# Mutations in a helical minibinder modelled against RsfS

## The starting design

The starting design was a 73-residue, three-helix minibinder directed at the ribosomal silencing factor RsfS from Bacillota.

Target sequence: MDQLTRVVIDAIEDKKGTDIRVYDMKTLSPFMDTMIVCSTQNLRQNNAVVQSIKDKLKEEGLECDMRVEGRQDSKWILVDLKDVVVNVFVQDERDFYGLDKLYRDVFIDRTEEADSTGEEPGA

Starting binder sequence: SEEERRRMIEELLEIIEELLEIVDEILEEDPDNEIAKEHKKTLKGLYKAVKKGERFSEASAQTIVFMIKNYLQ

Predicted structure:
Amino acid sequence: MDQLTRVVIDAIEDKKGTDIRVYDMKTLSPFMDTMIVCSTQNLRQNNAVVQSIKDKLKEEGLECDMRVEGRQDSKWILVDLKDVVVNVFVQDERDFYGLDKLYRDVFIDRTEEADSTGEEPGA
Amino acid sequence: SEEERRRMIEELLEIIEELLEIVDEILEEDPDNEIAKEHKKTLKGLYKAVKKGERFSEASAQTIVFMIKNYLQ
């Protein structure tokens, strides 16, 4: 997992964003490598997550052209970092648009790090 | 590749045109549909941006177009 993706995930977690899912978009898009989707509980938390991403990128020296789509009162905010696109949703809005179902075939399973059940599960 | 990018851009433009037709039909039957109004505004802005390639990133455009497509279908 590249540094940019890791920094974004940390920024989301710092503001208590939940259900963070990462999708490998390289086979579906000539424009982006990675899509990140996360949930919040309200509009204020959406905005806090977006600001956290901006602040952490600056702290890590990973400043890039960051574009934000979506008004401050929007239940869905898109943060465009070129190679990485982040979708920040109030939970009900996430269910409404259904990105997780749309991209389920390119989901990156990152739970328990590099899940080793296929190699050496401690046998 | 540059050719894959060009093909996707052409595909996005075609999809936007199709989605605008669907949204216009929704608004004809339900002129007060705020979600459809928002989608129309977004799709028209994206159409312009996709043609230029510099106003919005192509990644953002693809994401938004496919979200709306998924919702309308």
């Amino acid at each position: 997992m590249d540094q940019l993706t890791r920094v974004v995930i940390d920024a989301i977690e710092d503001k208590k964003g939940t259900d963070i899912r990462v999708y490998d978009m390289k086979t579906l898009s000539p424009f982006m490598d990675t899509m990140i989707v996360c949930s919040t509980q309200n509009l204020r938390q959406n905005n806090a997550v977006v600001q956290s991403i901006k602040d952490k990128l600056k702290e890590e020296g990973l400043e890039c052209d960051m574009r934000v789509e979506g008004r401050q009162d929007s239940k869905w905010i898109l943060v465009d970092l070129k190679d990485v696109v982040v979708n920040v949703f109030v939970q009900d809005e996430r269910d409404f648009y259904g990105l997780d179902k749309l991209y389920r075939d390119v989901f990156i399973d990152r739970t328990e790090e590099a899940d080793s059940t296929g190699e050496e599960p401690g046998a | 590749s540059e050719e894959e990018r060009r093909r996707m851009i052409e595909e996005l433009l075609e999809i936007i045109e199709e989605l605008l037709e669907i949204v216009d039909e929704i608004l004809e039957e339900d002129p007060d549909n705020e979600i459809a109004k928002e989608h129309k505004k977004t799709l028209k802005g994206l159409y312009k941006a996709v043609k230029k390639g510099e106003r919005f990133s192509e990644a953002s455009a693809q994401t938004i177009v496919f979200m709306i497509k998924n919702y309308l279908q």

All structures were computed models of the complex, and all binding outcomes were predictions, not measurements.

Helix 3 of the binder supplied most of the interface. It ran from the target's L28–M32 loop, across strand residues M35, W76 and L78, to a helical patch around F96, Y97 and L102. Helix 1 covered target P30 and F31, while helix 2 made polar contacts with target R71 and Y97. Each variant was built on, and compared with, the best design so far, called the working design.

## M67→I/N70→I

M67→I/N70→I produced much weaker predicted binding and was discarded. Binder M67 had lain against target W76, F89, Y97 and L99, and binder N70 had hydrogen-bonded to the target's Y97 backbone. Isoleucine branches close to the helix backbone and cannot make that bond. Either change could have mattered, but the variant had no reliable placement to inspect.

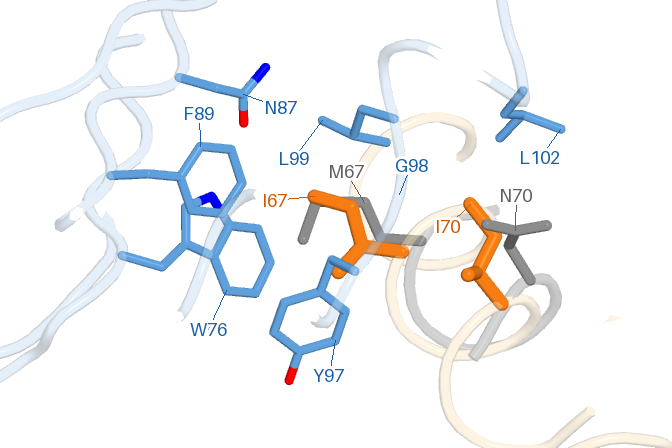
M67→I/N70→I laid onto the earlier pose near target W76, F89, Y97 and L102, with old side chains gray, new ones orange and target residues blue. Dashes in these pictures mark polar contacts in a single prediction; some don't hold up in repeat predictions, and the text doesn't count them.

## R5→Y/Q62→I/N70→Y

In the R5→Y/Q62→I/N70→Y variant, predicted recognition was far poorer than in the working design, and the model could not settle on a complex. The mutations replaced three side chains that had hydrogen-bonded to the target's backbone, at P30, L28 and Y97 respectively. Their separate effects could not be distinguished.

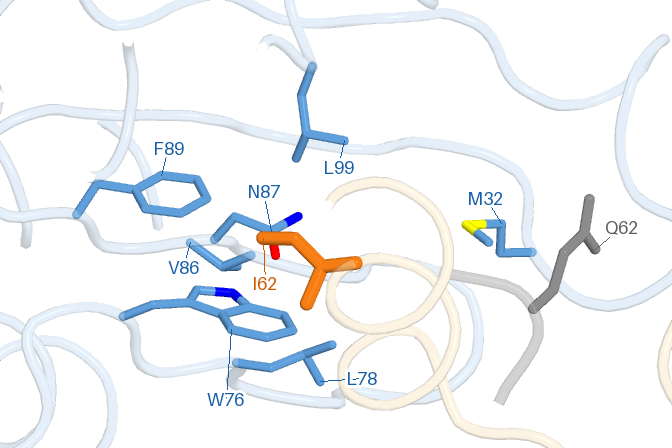
Q62→I laid onto the earlier pose, with target M32, W76, L78 and F89.

## I9→V/Q62→L

The prediction for I9→V/Q62→L was a steep fall in binding, with no dependable pose. Valine shortened a side chain that had touched target F31, and leucine removed the amide that had bonded to target L28 and S29. Both changes plausibly loosened the hold on this loop.

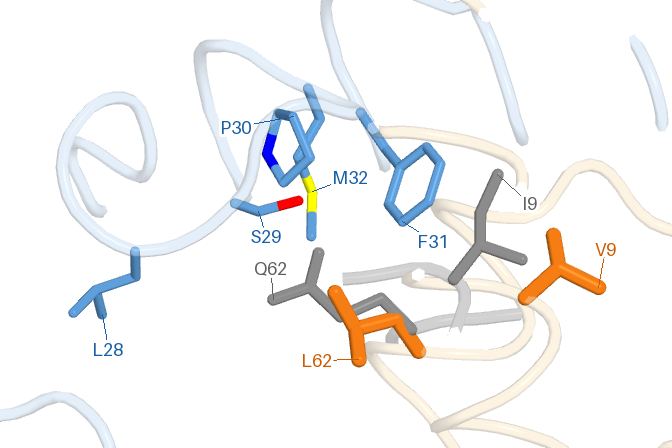
I9→V/Q62→L beside target L28, S29, P30 and F31.

## E38→Q/Y71→F

With E38→Q/Y71→F introduced, the computed verdict was impairment, and the starting design was retained. Binder E38 had formed a salt bridge with target R71, whereas neutral glutamine found no lasting partner. Binder F71 still rested on target F96 and Y97, and binder I64 gained contact with target E69. The lost charge pair was a likely cause, though it was not isolated.

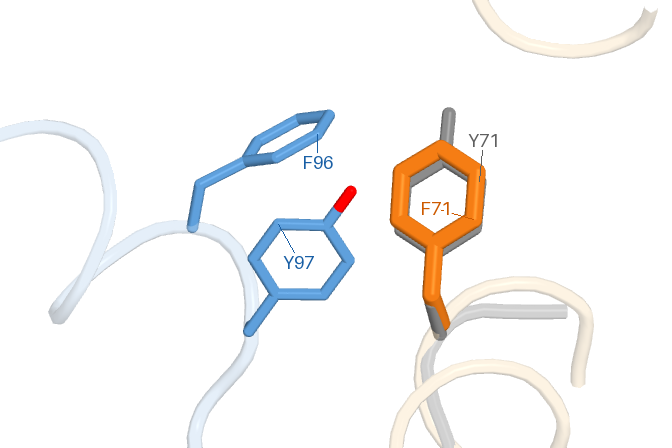
Y71→F beside target F96 and Y97.

## H39→Y/S57→M/N70→L

H39→Y/S57→M/N70→L appeared to impair modelled binding severely, leaving the binder's position uncertain. Binder H39 and N70 had hydrogen-bonded to target Y97, and binder S57 to target D80. Methionine and leucine could not reproduce their predecessors' bonds, which may have contributed.

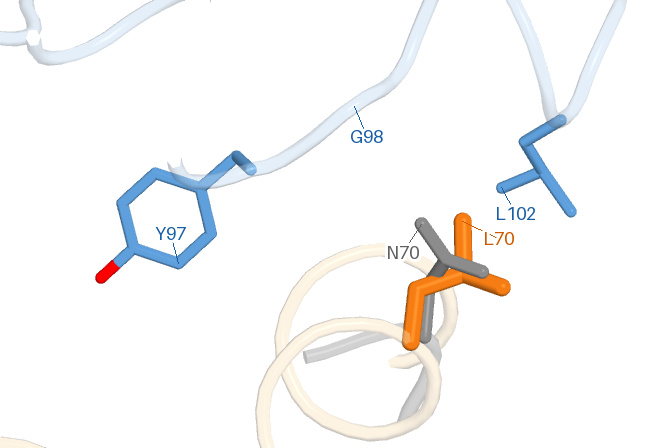
N70→L laid onto the earlier pose near target Y97, G98 and L102.

## E58→D

E58→D gave much weaker predicted binding and no trustworthy complex. Binder E58, at the start of helix 3, had leaned on target F31. Aspartate kept the charge but had one methylene fewer, suggesting that the aromatic ring needed the nonpolar part of this side chain.

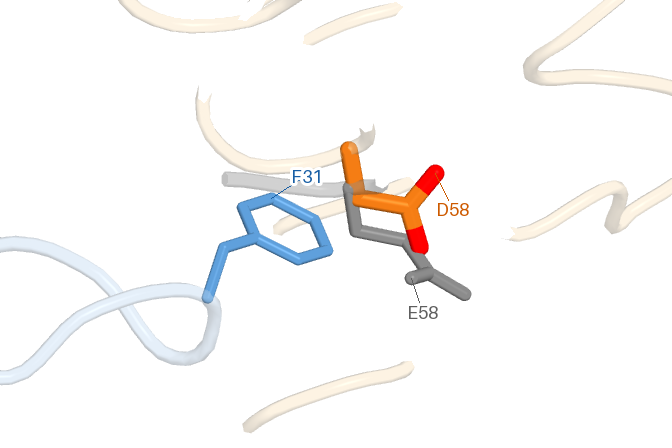
E58→D beside target F31.

## F56→K/F66→V/M67→V

In the F56→K/F66→V/M67→V variant, predicted recognition fell far below that of the working design, without a credible pose. Binder F56 had only grazed target R67, and binder F66 target L102 and Y103, whereas binder M67 had been central. Lysine might have repelled the arginine, and two β-branched valines might have destabilized helix 3.

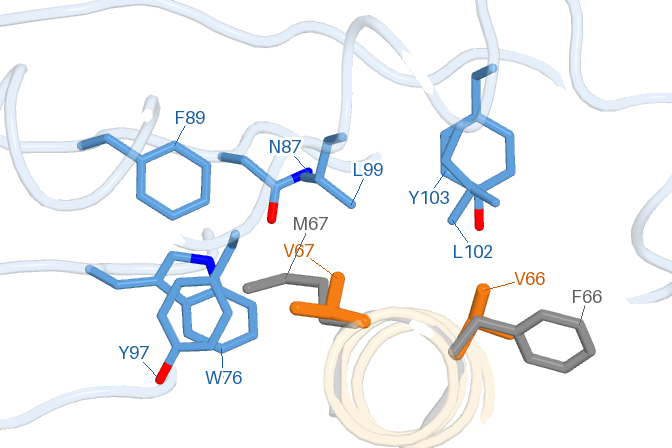
F66→V/M67→V near target W76, F89, Y97, L102 and Y103.

## F56→L/A59→R

For F56→L/A59→R, computed binding was sharply down, and no arrangement was convincing. Binder F56 had been peripheral, but binder A59 had nestled against target F31 and M32. A long, charged arginine probably suited that close nonpolar contact poorly.

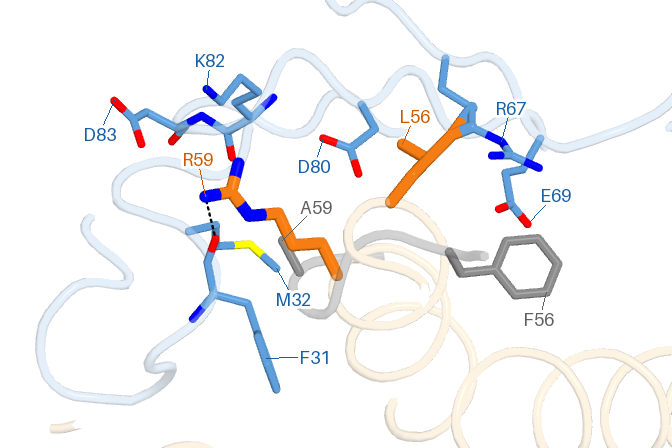
F56→L/A59→R near target F31, M32, R67 and D80.

## E58→P

When E58→P was introduced, the predicted verdict was improvement, and this variant became the working design. Proline kept the contact with target F31, and the backbone of binder S60 gained a hydrogen bond to target D80. Proline is well tolerated at the start of a helix and offers a rigid, nonpolar ring. Taken with the aspartate result, this suggested that the position rewarded hydrocarbon surface and did not need a charge.

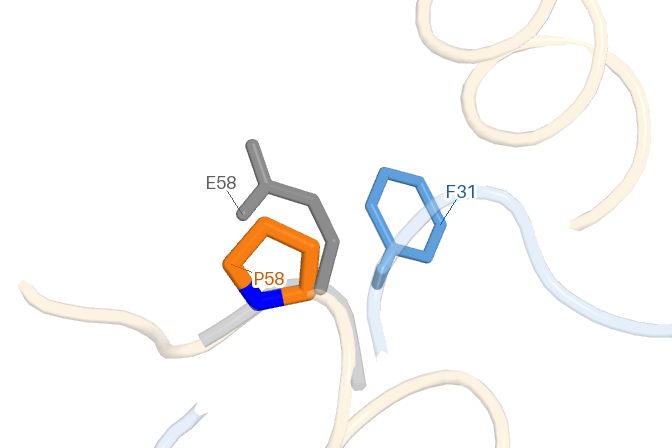
E58→P beside target F31.

## S60→D/Y71→A

S60→D/Y71→A appeared to weaken modelled binding greatly, and no well-defined complex emerged. Binder S60 had hydrogen-bonded to target D80, so aspartate would have brought like charges together. Alanine also removed most of the side chain that had covered target F96 and Y97.

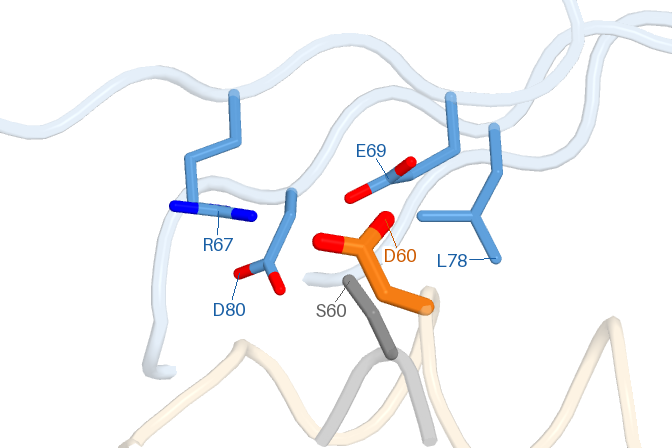
S60→D laid onto the earlier pose near target R67, E69, L78 and D80.

## M8→L/M67→W

The result of M8→L/M67→W was far weaker predicted binding, with the pose unresolved. Binder M8 had contacted target P30 and F31, and leucine was a fairly conservative replacement. Tryptophan was the likelier difficulty, since its rigid rings may not have fitted where methionine had lain among target W76, F89 and Y97.

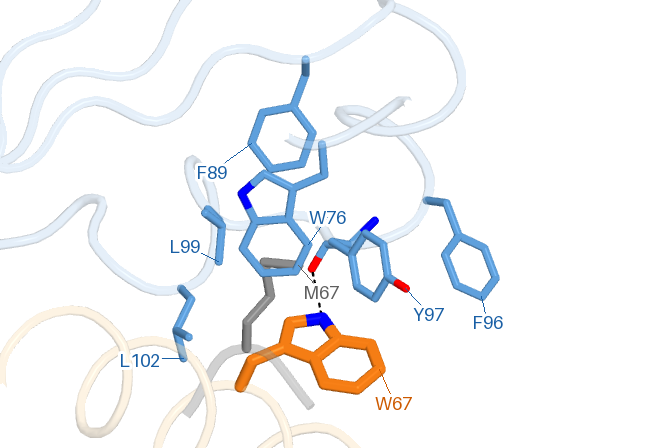
M67→W near target W76, F89, Y97 and L99.

## M8→E/Q62→F/F66→L

In the M8→E/Q62→F/F66→L variant, predicted recognition was much poorer, and the binder could not be placed reliably. Glutamate put a charge where binder M8 had met target P30 and F31, while phenylalanine removed the groups that bonded binder Q62 to target L28 and S29. Either seemed costlier than altering the marginal contact of binder F66.

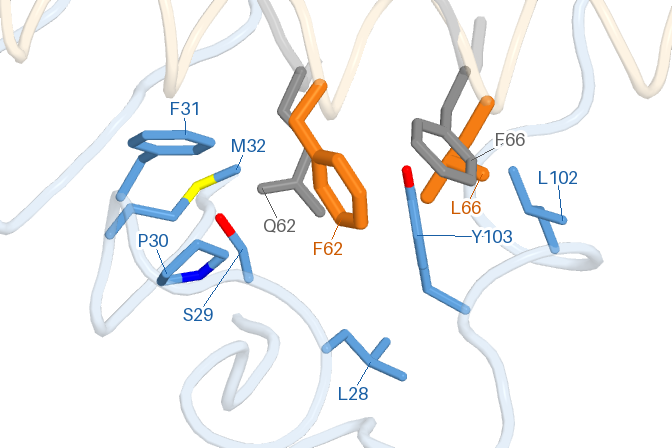
Q62→F/F66→L near target L28, S29, F31, L102 and Y103.

## R5→K/Y71→R

For R5→K/Y71→R, predicted binding was up, and both mutations joined P58 in the working design. Binder K5 still touched target P30 and F31 but lacked arginine's hydrogen bond to the P30 backbone. Binder R71 lay on target F96 and Y97 as tyrosine had, while binder Q62 lost contact with target F31. These contacts did not explain the gain, although arginine's flat, charged end can interact favorably with aromatic rings.

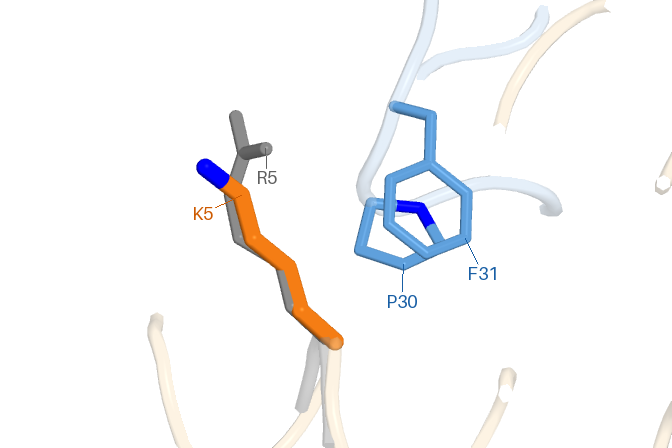
R5→K beside target P30 and F31.

## E4→I/M67→W

With E4→I/M67→W introduced, the computed verdict was severe impairment, without a dependable pose. Binder E4 had only brushed target P30. Tryptophan at binder position 67 had now accompanied a large loss with two different partner mutations, strengthening the inference that it crowded the site beside target W76 and Y97.

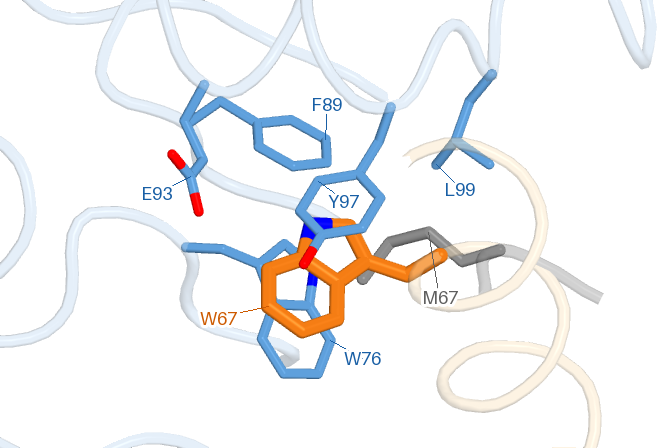
M67→W laid onto the earlier pose near target W76, F89, Y97 and L99.

## E4→R/H39→W/M67→A

E4→R/H39→W/M67→A appeared to improve modelled binding, and all three mutations were carried forward. Binder R4 rested on target P30 and hydrogen-bonded to the target's K26 backbone. Binder W39 kept histidine's hydrogen bond to target Y97 and added packing against F96 and Y97. Binder A67 retained target W76 and Y97 but no longer reached F89 or L99, and binder R71 gained a bond to the target's F96 backbone. The smaller residue may have let the helices seat more closely, but no single mutation could be credited.

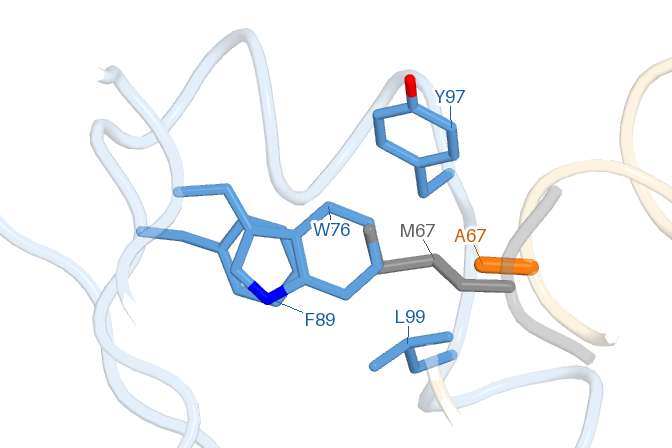
M67→A near target W76, F89, Y97 and L99.

## F56→Y/A59→L/R71→K

F56→Y/A59→L/R71→K produced much weaker predicted binding and was set aside. Binder Y56 now lay on target R67 and D80, and binder L59 added target D80 and V85 to alanine's contacts. However, binder K71 lost both target Y97 and the bond to the F96 backbone, and binder I64 left target L78. The larger leucine may have lifted helix 3, so that the new contacts came at the expense of existing ones.

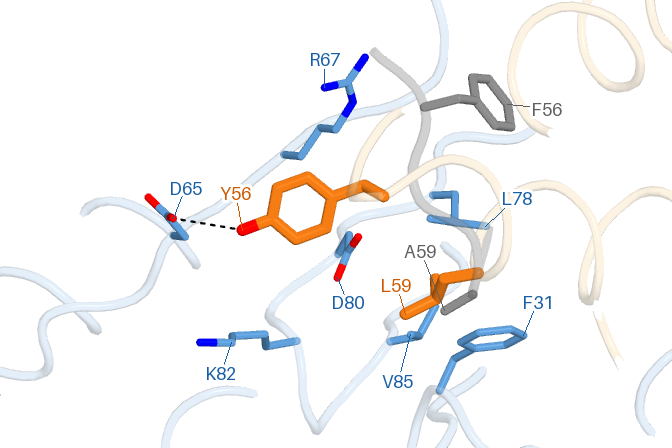
F56→Y/A59→L near target F31, R67, D80 and V85.

## The resulting design and the target's preferences

The best design overall carried E4→R/R5→K/H39→W/E58→P/M67→A/Y71→R. Its predicted binding was far better than that of the starting design, and its interface was modelled with confidence.

Final binder sequence: SEERKRRMIEELLEIIEELLEIVDEILEEDPDNEIAKEWKKTLKGLYKAVKKGERFSPASAQTIVFAIKNRLQ

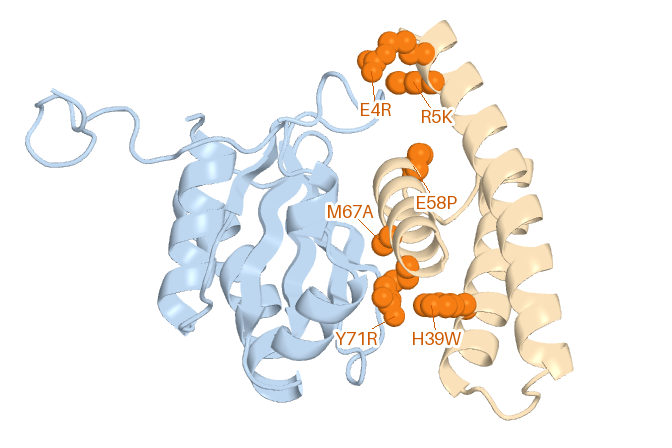
The final complex, with the target pale blue, the binder pale orange and the side chains that differ from the start as orange spheres.

At the target's P30–M32 loop, the predictions favored nonpolar surface from binder M8, I9, P58, a small A59 and the stem of K5. Binder R4 and Q62 added hydrogen bonds to the neighboring backbone. Over the target's strands, binder T63 and I64 covered M35, W76 and L78, and a small polar S57 bonded to D80. Around target F96 and Y97, the favored combination was a small A67, nonpolar I35, and W39, N70 and R71, which offered both packing and hydrogen bonds.

The predictions disfavored aspartate at binder position 58. They also went against variants with larger residues at 59, hydrophobic replacements at 62 or 70, tryptophan or β-branched residues at 67, alanine or lysine at 71, or an acid facing target D80. Only the two substitutions at position 58 were tested alone, so the other preferences remained inferences from combined mutations.